The target is a hemerythrin domain-containing protein from Azohydromonas.

Target sequence: MQALLNHQRPERLAVPAIDSLQSLDATHRQVLTHLEQLRELVGLIEAQGASARTRTQAEEIRDFFGGRAREHHQDEEDLVFPVLLEQGDAELTQHVQRLQQDHGWLEQCWLELSPQLATLAAGYSGCDLDQLRQGVELFAELYQDHIALEEGVVFPAARRVFAARRPSRAPLPA

Starting nanobody, numbered sequentially along the chain: QVQLQESGGGLVQAGGSLRLSCAASGNTPSIYIMGWYRQAPGKEREFVAAIDTGGNARYADSVKGRFTISRDNAKNTVYLQMNSLKPEDTAVYYCASVFSGYWGQGTQVTVSS

All structures and binding effects described here are computed predictions, not measurements.

The first round makes the substitution I33F in the binder's CDR1, and predicted affinity is severely compromised. Ile33 packs against the target's Trp105, Gln108 and Cys109 and makes a backbone hydrogen bond to Glu112. Phenylalanine keeps the packing but loses that bond, and the neighbouring binder residue Tyr32 loses its hold on the target's Leu111 and Glu112. The larger ring probably pushes the loop away from the helix.

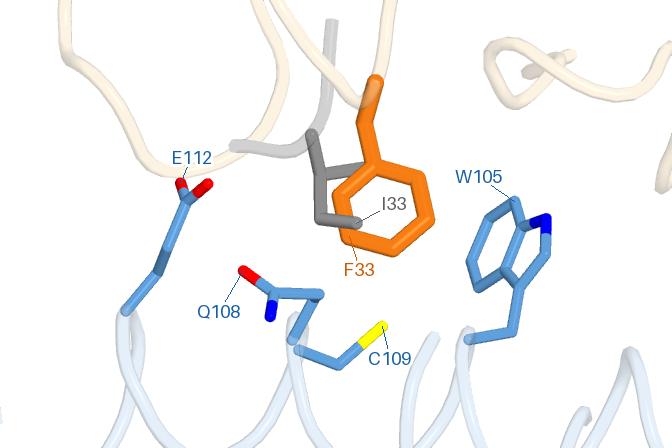
I33F beside the target's Trp105, Gln108, Cys109 and Glu112, with the old side chain gray, the new one orange and target residues blue. Each close-up shows one of several predicted models, with close polar atoms joined by dashes; a bond that most other predictions lack is treated as absent in the text.

Next to the parent sequence, which is still the starting design, the CDR2 variant A50Y is predicted to bind far worse. Ala50 touches the target's Trp105, and tyrosine extends that contact to Leu138, but the binder's Asp52 loses its hydrogen bond to Gln108. The added bulk may unsettle CDR2, so extra contact is not necessarily a gain.

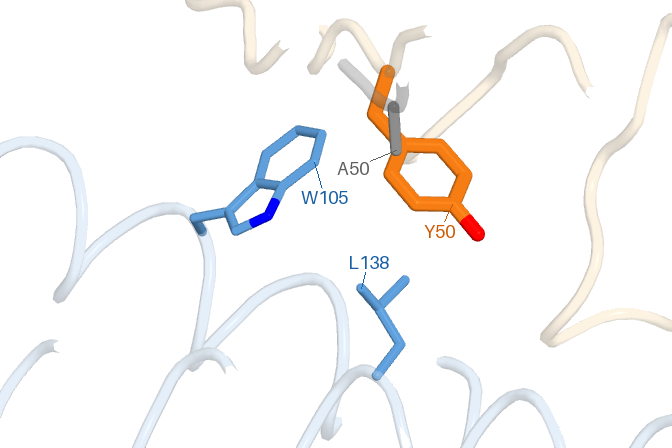
A50Y with the target's Trp105 and Leu138.

The CDR3 double substitution S97A and F99L gives a much weaker predicted binder. In the parent sequence, Ser97 makes a backbone hydrogen bond to the target's Gln131. Phe99 lies against Cys109, Glu112, Leu113 and Gly135, bridging neighbouring helices, and has a backbone hydrogen bond to Gln116. The variant cannot be placed reliably on the target. Leucine may fill the ring's space poorly, though its effect cannot be separated from that of S97A.

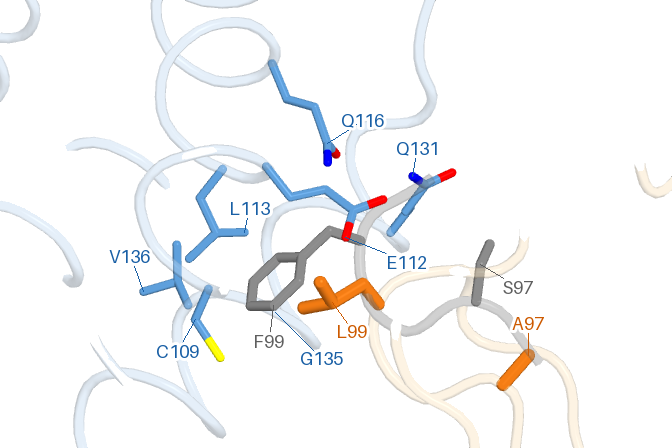
S97A and F99L with target residues including Cys109, Glu112, Leu113, Gln131 and Gly135.

Introduced alone, S97R impairs predicted binding. Arginine gives up serine's backbone hydrogen bond to the target's Gln131 and forms a salt bridge with Glu112. Meanwhile the binder's Tyr32 loses its packing against Gln108 and Leu111 and its backbone bond to Glu112. The new charge pair apparently fails to repay the disturbance to CDR1.

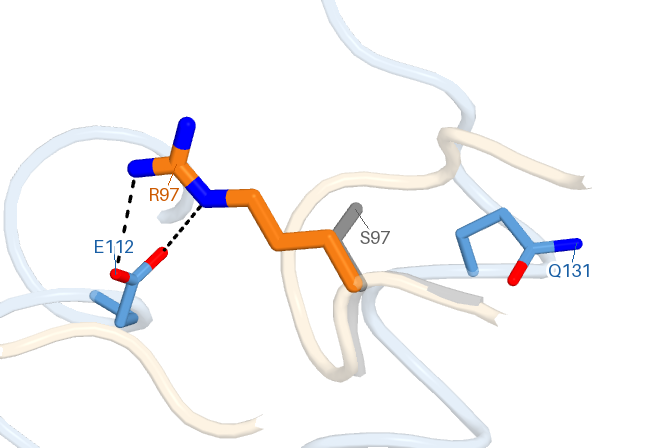
S97R with the target's Glu112 and Gln131.

For G101L, in CDR3, predicted affinity falls sharply. Glycine and leucine both only graze the target's Gln131, so the larger side chain gains little, and the binder's Tyr32 loses its contacts with Leu111 and Glu112. Glycine allows backbone angles that other residues resist, and replacing it may reshape CDR3 enough to shift CDR1.

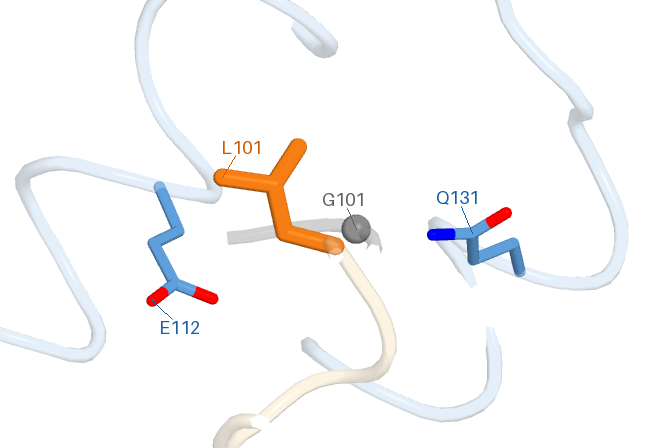
G101L with the target's Glu112 and Gln131, the earlier binder laid onto the new pose.

Compared with the parent sequence, the F99W variant is expected to bind far worse. No dependable binding pose emerges. Tryptophan is aromatic too, but the space that the binder's Phe99 occupies among the target's Cys109, Glu112, Leu113 and Gly135 may be too tight for its fused rings.

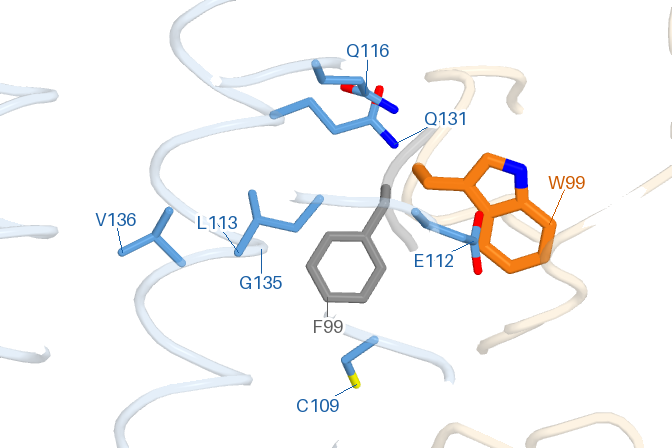
F99W laid onto the earlier design's pose, with target residues including Cys109, Glu112, Leu113 and Gly135.

As a variant of the parent sequence, D52N in CDR2 is a stronger predicted binder. Asp52 packs against the target's Trp105 and Gln108 and hydrogen-bonds to Gln108, whereas asparagine keeps only the Trp105 contact. The binder's Ala50 and Arg58 both leave Trp105. Arg58 also moves away from the target's like-charged Arg98, packs against Leu138 and forms a salt bridge with Glu141. Removing a negative charge may free this arginine to pair with the target, and should suit a surface rich in acidic residues. D52N joins the parent sequence.

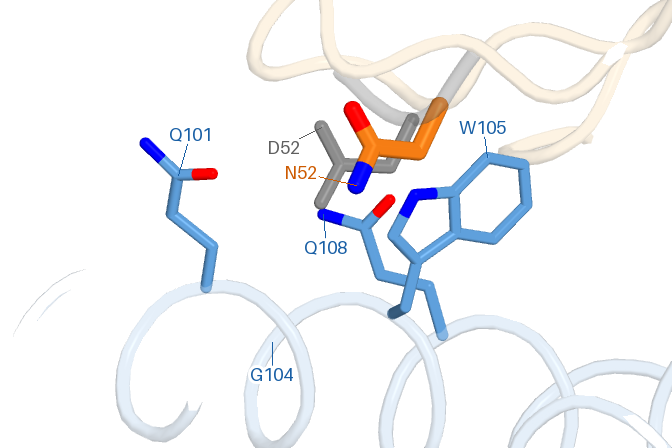
D52N with the target's Gln101, Gly104, Trp105 and Gln108.

Introducing F99D and G101P together into CDR3 greatly impairs predicted binding, and the model finds no convincing pose. Aspartate would replace the Phe99 ring with a negative charge beside the target's Leu113 and acidic Glu112. Proline would stiffen the backbone where Gly101 brushes Gln131. Either change could be responsible.

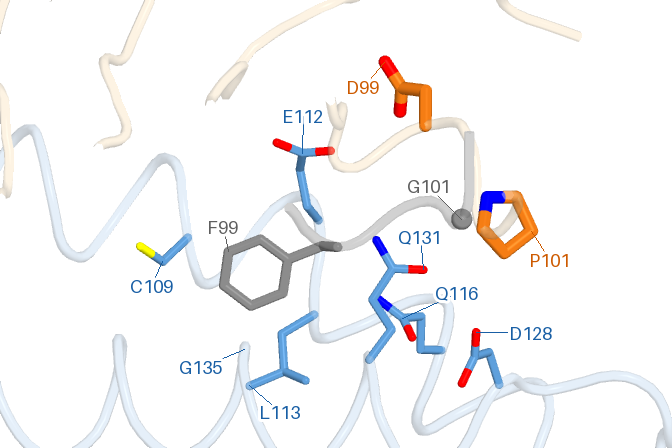
F99D and G101P laid onto the earlier design's pose, with target residues including Cys109, Glu112, Leu113 and Gln131.

With R58T, in CDR2, predicted affinity is badly compromised. In the parent sequence, Arg58 lies along the target's Leu138, Glu141 and Leu142 and forms salt bridges with Glu141 and Asp145. The threonine variant has no reliable pose. A short, neutral side chain presumably cannot replace one that offers both a long stem for the leucines and a charged tip for the acids.

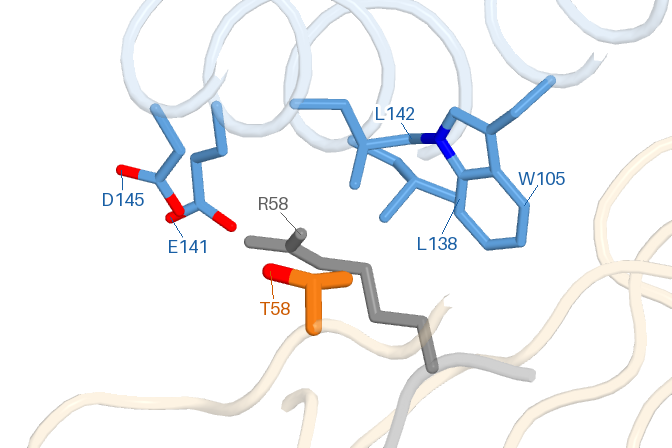
R58T with the target's Trp105, Leu138, Glu141, Leu142 and Asp145.

Next to the parent sequence, the CDR1 variant Y32I is predicted to bind better. Tyr32 packs against the target's Gln108, Leu111 and Glu112, with a backbone hydrogen bond to Glu112, while isoleucine keeps only the Glu112 packing. Elsewhere in the binder, Ile33 gains packing against Glu112, Ser100 loses its hydrogen bond to that residue, and Arg58 regains Trp105 but loses its salt bridge with Glu141. These contacts do not readily explain the improvement. Y32I is carried forward alongside D52N.

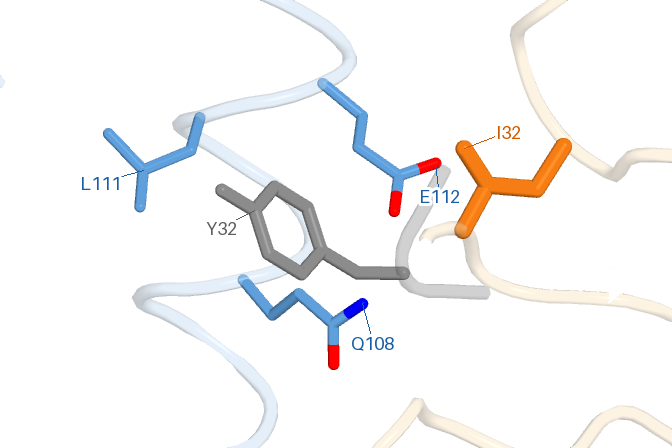
Y32I with the target's Gln108, Leu111 and Glu112.

The CDR2 variant I51N is a far weaker binder in the prediction. Both side chains make only glancing contact with the target's Trp105. In the binder, Ile32 and Asn52 gain contacts with Gln108 and Arg58 with Glu141, but Thr53 loses its backbone hydrogen bond to Gln108 and Ile33 its packing against Glu112. This isoleucine usually points into the nanobody core, so a polar replacement may loosen the support beneath the loop.

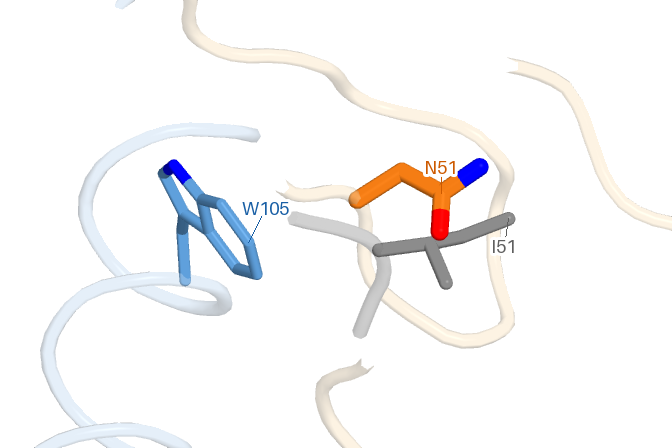
I51N with the target's Trp105.

When introduced together, I33A in CDR1 and R58G in CDR2 severely impair predicted binding, leaving the pose uncertain. Alanine has little with which to replace the packing of Ile33 against the target's Trp105, Gln108, Cys109 and Glu112. Glycine removes the side chain that touches Trp105, Leu138 and Leu142 and pairs with Asp145. The result agrees with R58T, but says little about I33A alone.

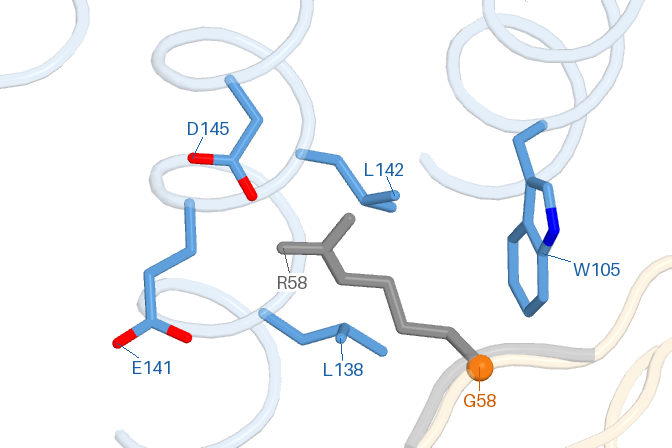
R58G laid onto the earlier design's pose, with the target's Trp105, Leu138, Glu141, Leu142 and Asp145.

For the CDR2 pair N52T and T53S, predicted affinity drops steeply. In the parent sequence, Asn52 rests on the target's Trp105, and Thr53 packs against Gln108 and hydrogen-bonds to it through both backbone and side chain. The variant yields no trustworthy pose. Serine keeps the hydroxyl but lacks a methyl group, and threonine at 52 adds branching near the backbone. Either might disturb the fit.

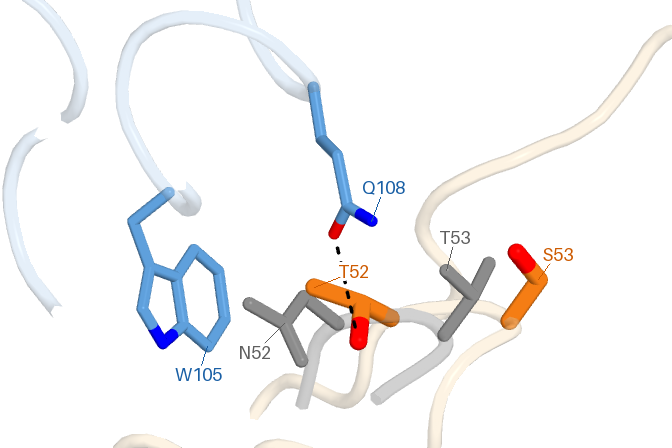
N52T and T53S with the target's Trp105 and Gln108.

Against the parent sequence, the variant with I32K in CDR1 and S100L in CDR3 is expected to bind better. Where Ile32 touches only the target's Glu112, lysine packs against Gln108, Leu111 and Glu112 and restores the backbone hydrogen bond to Glu112. Its charge may suit the acidic surroundings, although no salt bridge appears. Ser100 only skims Glu112 and Gln131, whereas leucine packs against Glu112.

Elsewhere, the binder's framework residue Trp103 gains a hydrogen bond to Gln131 and Arg58 gains packing against Glu141, while Ile33, Tyr37 and Arg58 lose packing against Glu112, Gln134 and Trp105, respectively. Neither substitution can be credited alone, and both join Asn52 in the parent sequence.

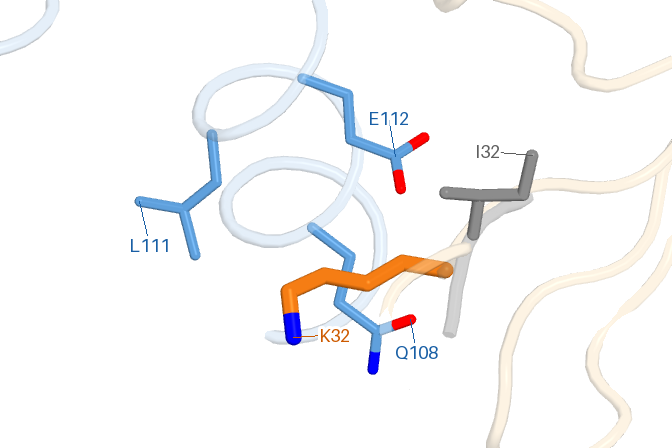
I32K with the target's Gln108, Leu111 and Glu112.

The variant combining K32H in CDR1 with F99K in CDR3 is a much weaker predicted binder. It cannot be positioned with confidence. Histidine is shorter and less flexible than the lysine lying along the target's Gln108, Leu111 and Glu112. Lysine at 99 would bring a charge to the largely nonpolar patch of Cys109, Leu113 and Gly135, a plausible but unproven cause.

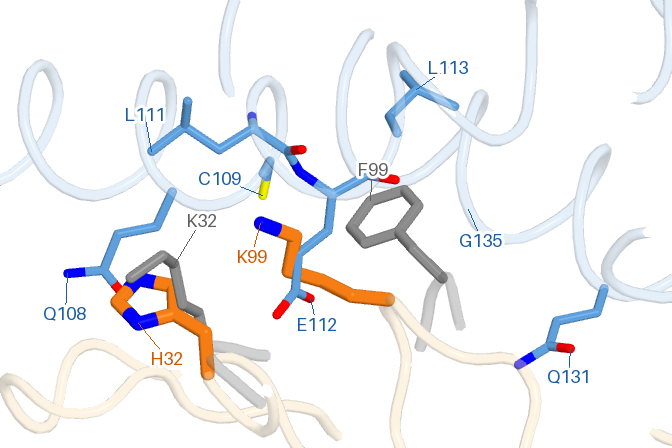
K32H and F99K laid onto the earlier design's pose, with target residues including Gln108, Cys109, Leu111, Glu112 and Leu113.

Introducing K32L in CDR1 with N52T in CDR2 greatly impairs predicted binding. Yet leucine keeps lysine's contacts with the target's Gln108, Leu111 and Glu112, and threonine touches Trp105 and Gln108 as Asn52 now does. The binder's Arg58 shifts from Leu138 and Glu141 toward Trp105, while Ala50 gains Trp105 and Leu100 gains Gln116. Such modest changes do not account well for so large a loss. The missing positive charge may matter, as may Thr52, which has now appeared in two poorer variants but never alone.

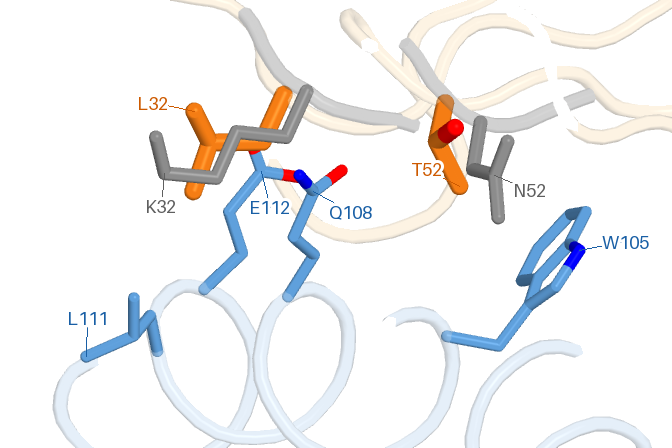
K32L and N52T with the target's Trp105, Gln108, Leu111 and Glu112.

With F99T and G101S in CDR3, predicted affinity is heavily compromised, and no pose is well supported. Threonine is probably too small to span the target's Cys109, Glu112, Leu113 and Gly135 as Phe99 does. Serine replaces a glycine that lightly touches Cys127 and Gln131, and could also restrict the loop.

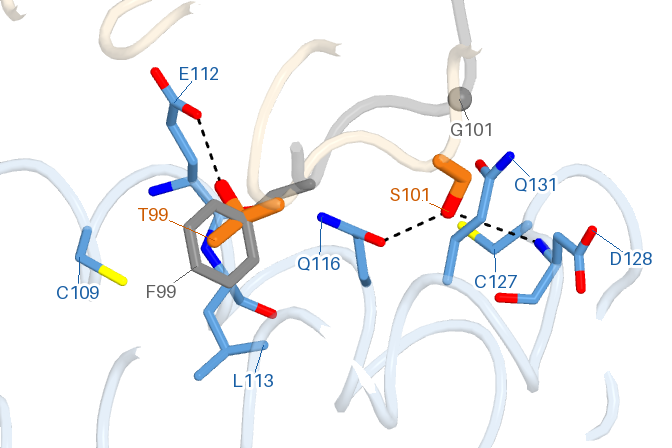
F99T and G101S with target residues including Cys109, Glu112, Leu113, Cys127 and Gln131.

Next to the parent sequence, the CDR3 variant with F99M and L100P is predicted to bind far worse. Its placement on the target is again unresolved. Methionine is hydrophobic but lacks the flat, rigid face of Phe99. Proline removes the leucine that packs against the target's Glu112 and constrains the backbone, so the loss may come from either position.

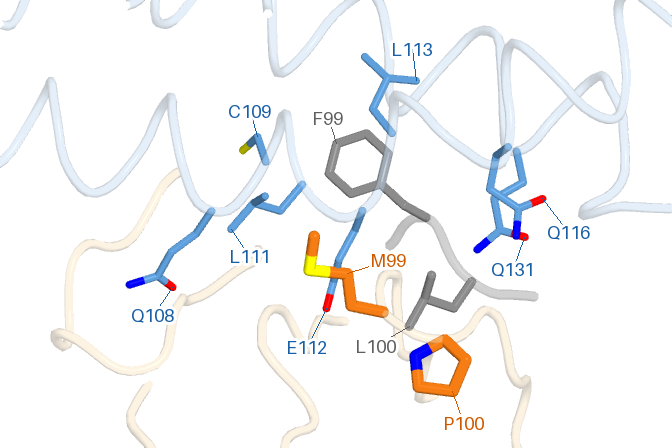
F99M and L100P laid onto the earlier design's pose, with target residues including Cys109, Glu112, Leu113 and Gln116.

The best design carries Y32K, D52N and S100L relative to the start. It is predicted to bind far better than the starting nanobody, and its interface is modelled with confidence.

Final sequence: QVQLQESGGGLVQAGGSLRLSCAASGNTPSIKIMGWYRQAPGKEREFVAAINTGGNARYADSVKGRFTISRDNAKNTVYLQMNSLKPEDTAVYYCASVFLGYWGQGTQVTVSS

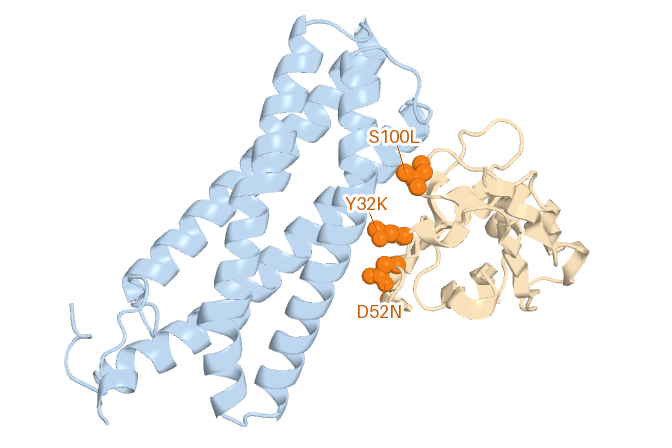
The final complex, with the target pale blue, the binder pale orange and the side chains that differ from the start as orange spheres.

The predictions favor a binder that covers the target's helical face from Trp105 to Leu113 and reaches across to the stretch from Gln131 to Asp145. They favor phenylalanine at binder position 99, against Cys109, Glu112, Leu113 and Gly135. Every variant replacing it fares far worse, although only tryptophan is tested alone. Position 58 is best served by arginine, long enough to cover Leu138 and Leu142 and charged to pair with Glu141 and Asp145.

Along the first of these helices, the favored binder has a mid-sized aliphatic isoleucine at 33, a neutral asparagine at 52 against Trp105, and a threonine at 53 hydrogen-bonding to Gln108. Position 32 accepts varied side chains, with lysine doing best in combination with leucine at 100, both against Glu112. The backbones of the binder's Ser97 and Val98, along with Trp103, hold Gln131.

The predictions argue against aromatic bulk at binder positions 33 and 50, a negative charge at 52, asparagine in place of Ile51, arginine at 97, a short side chain at 58 and leucine in place of Gly101. New contacts often come at the expense of a neighbour's, so the favored substitutions are those that leave all three loops well seated.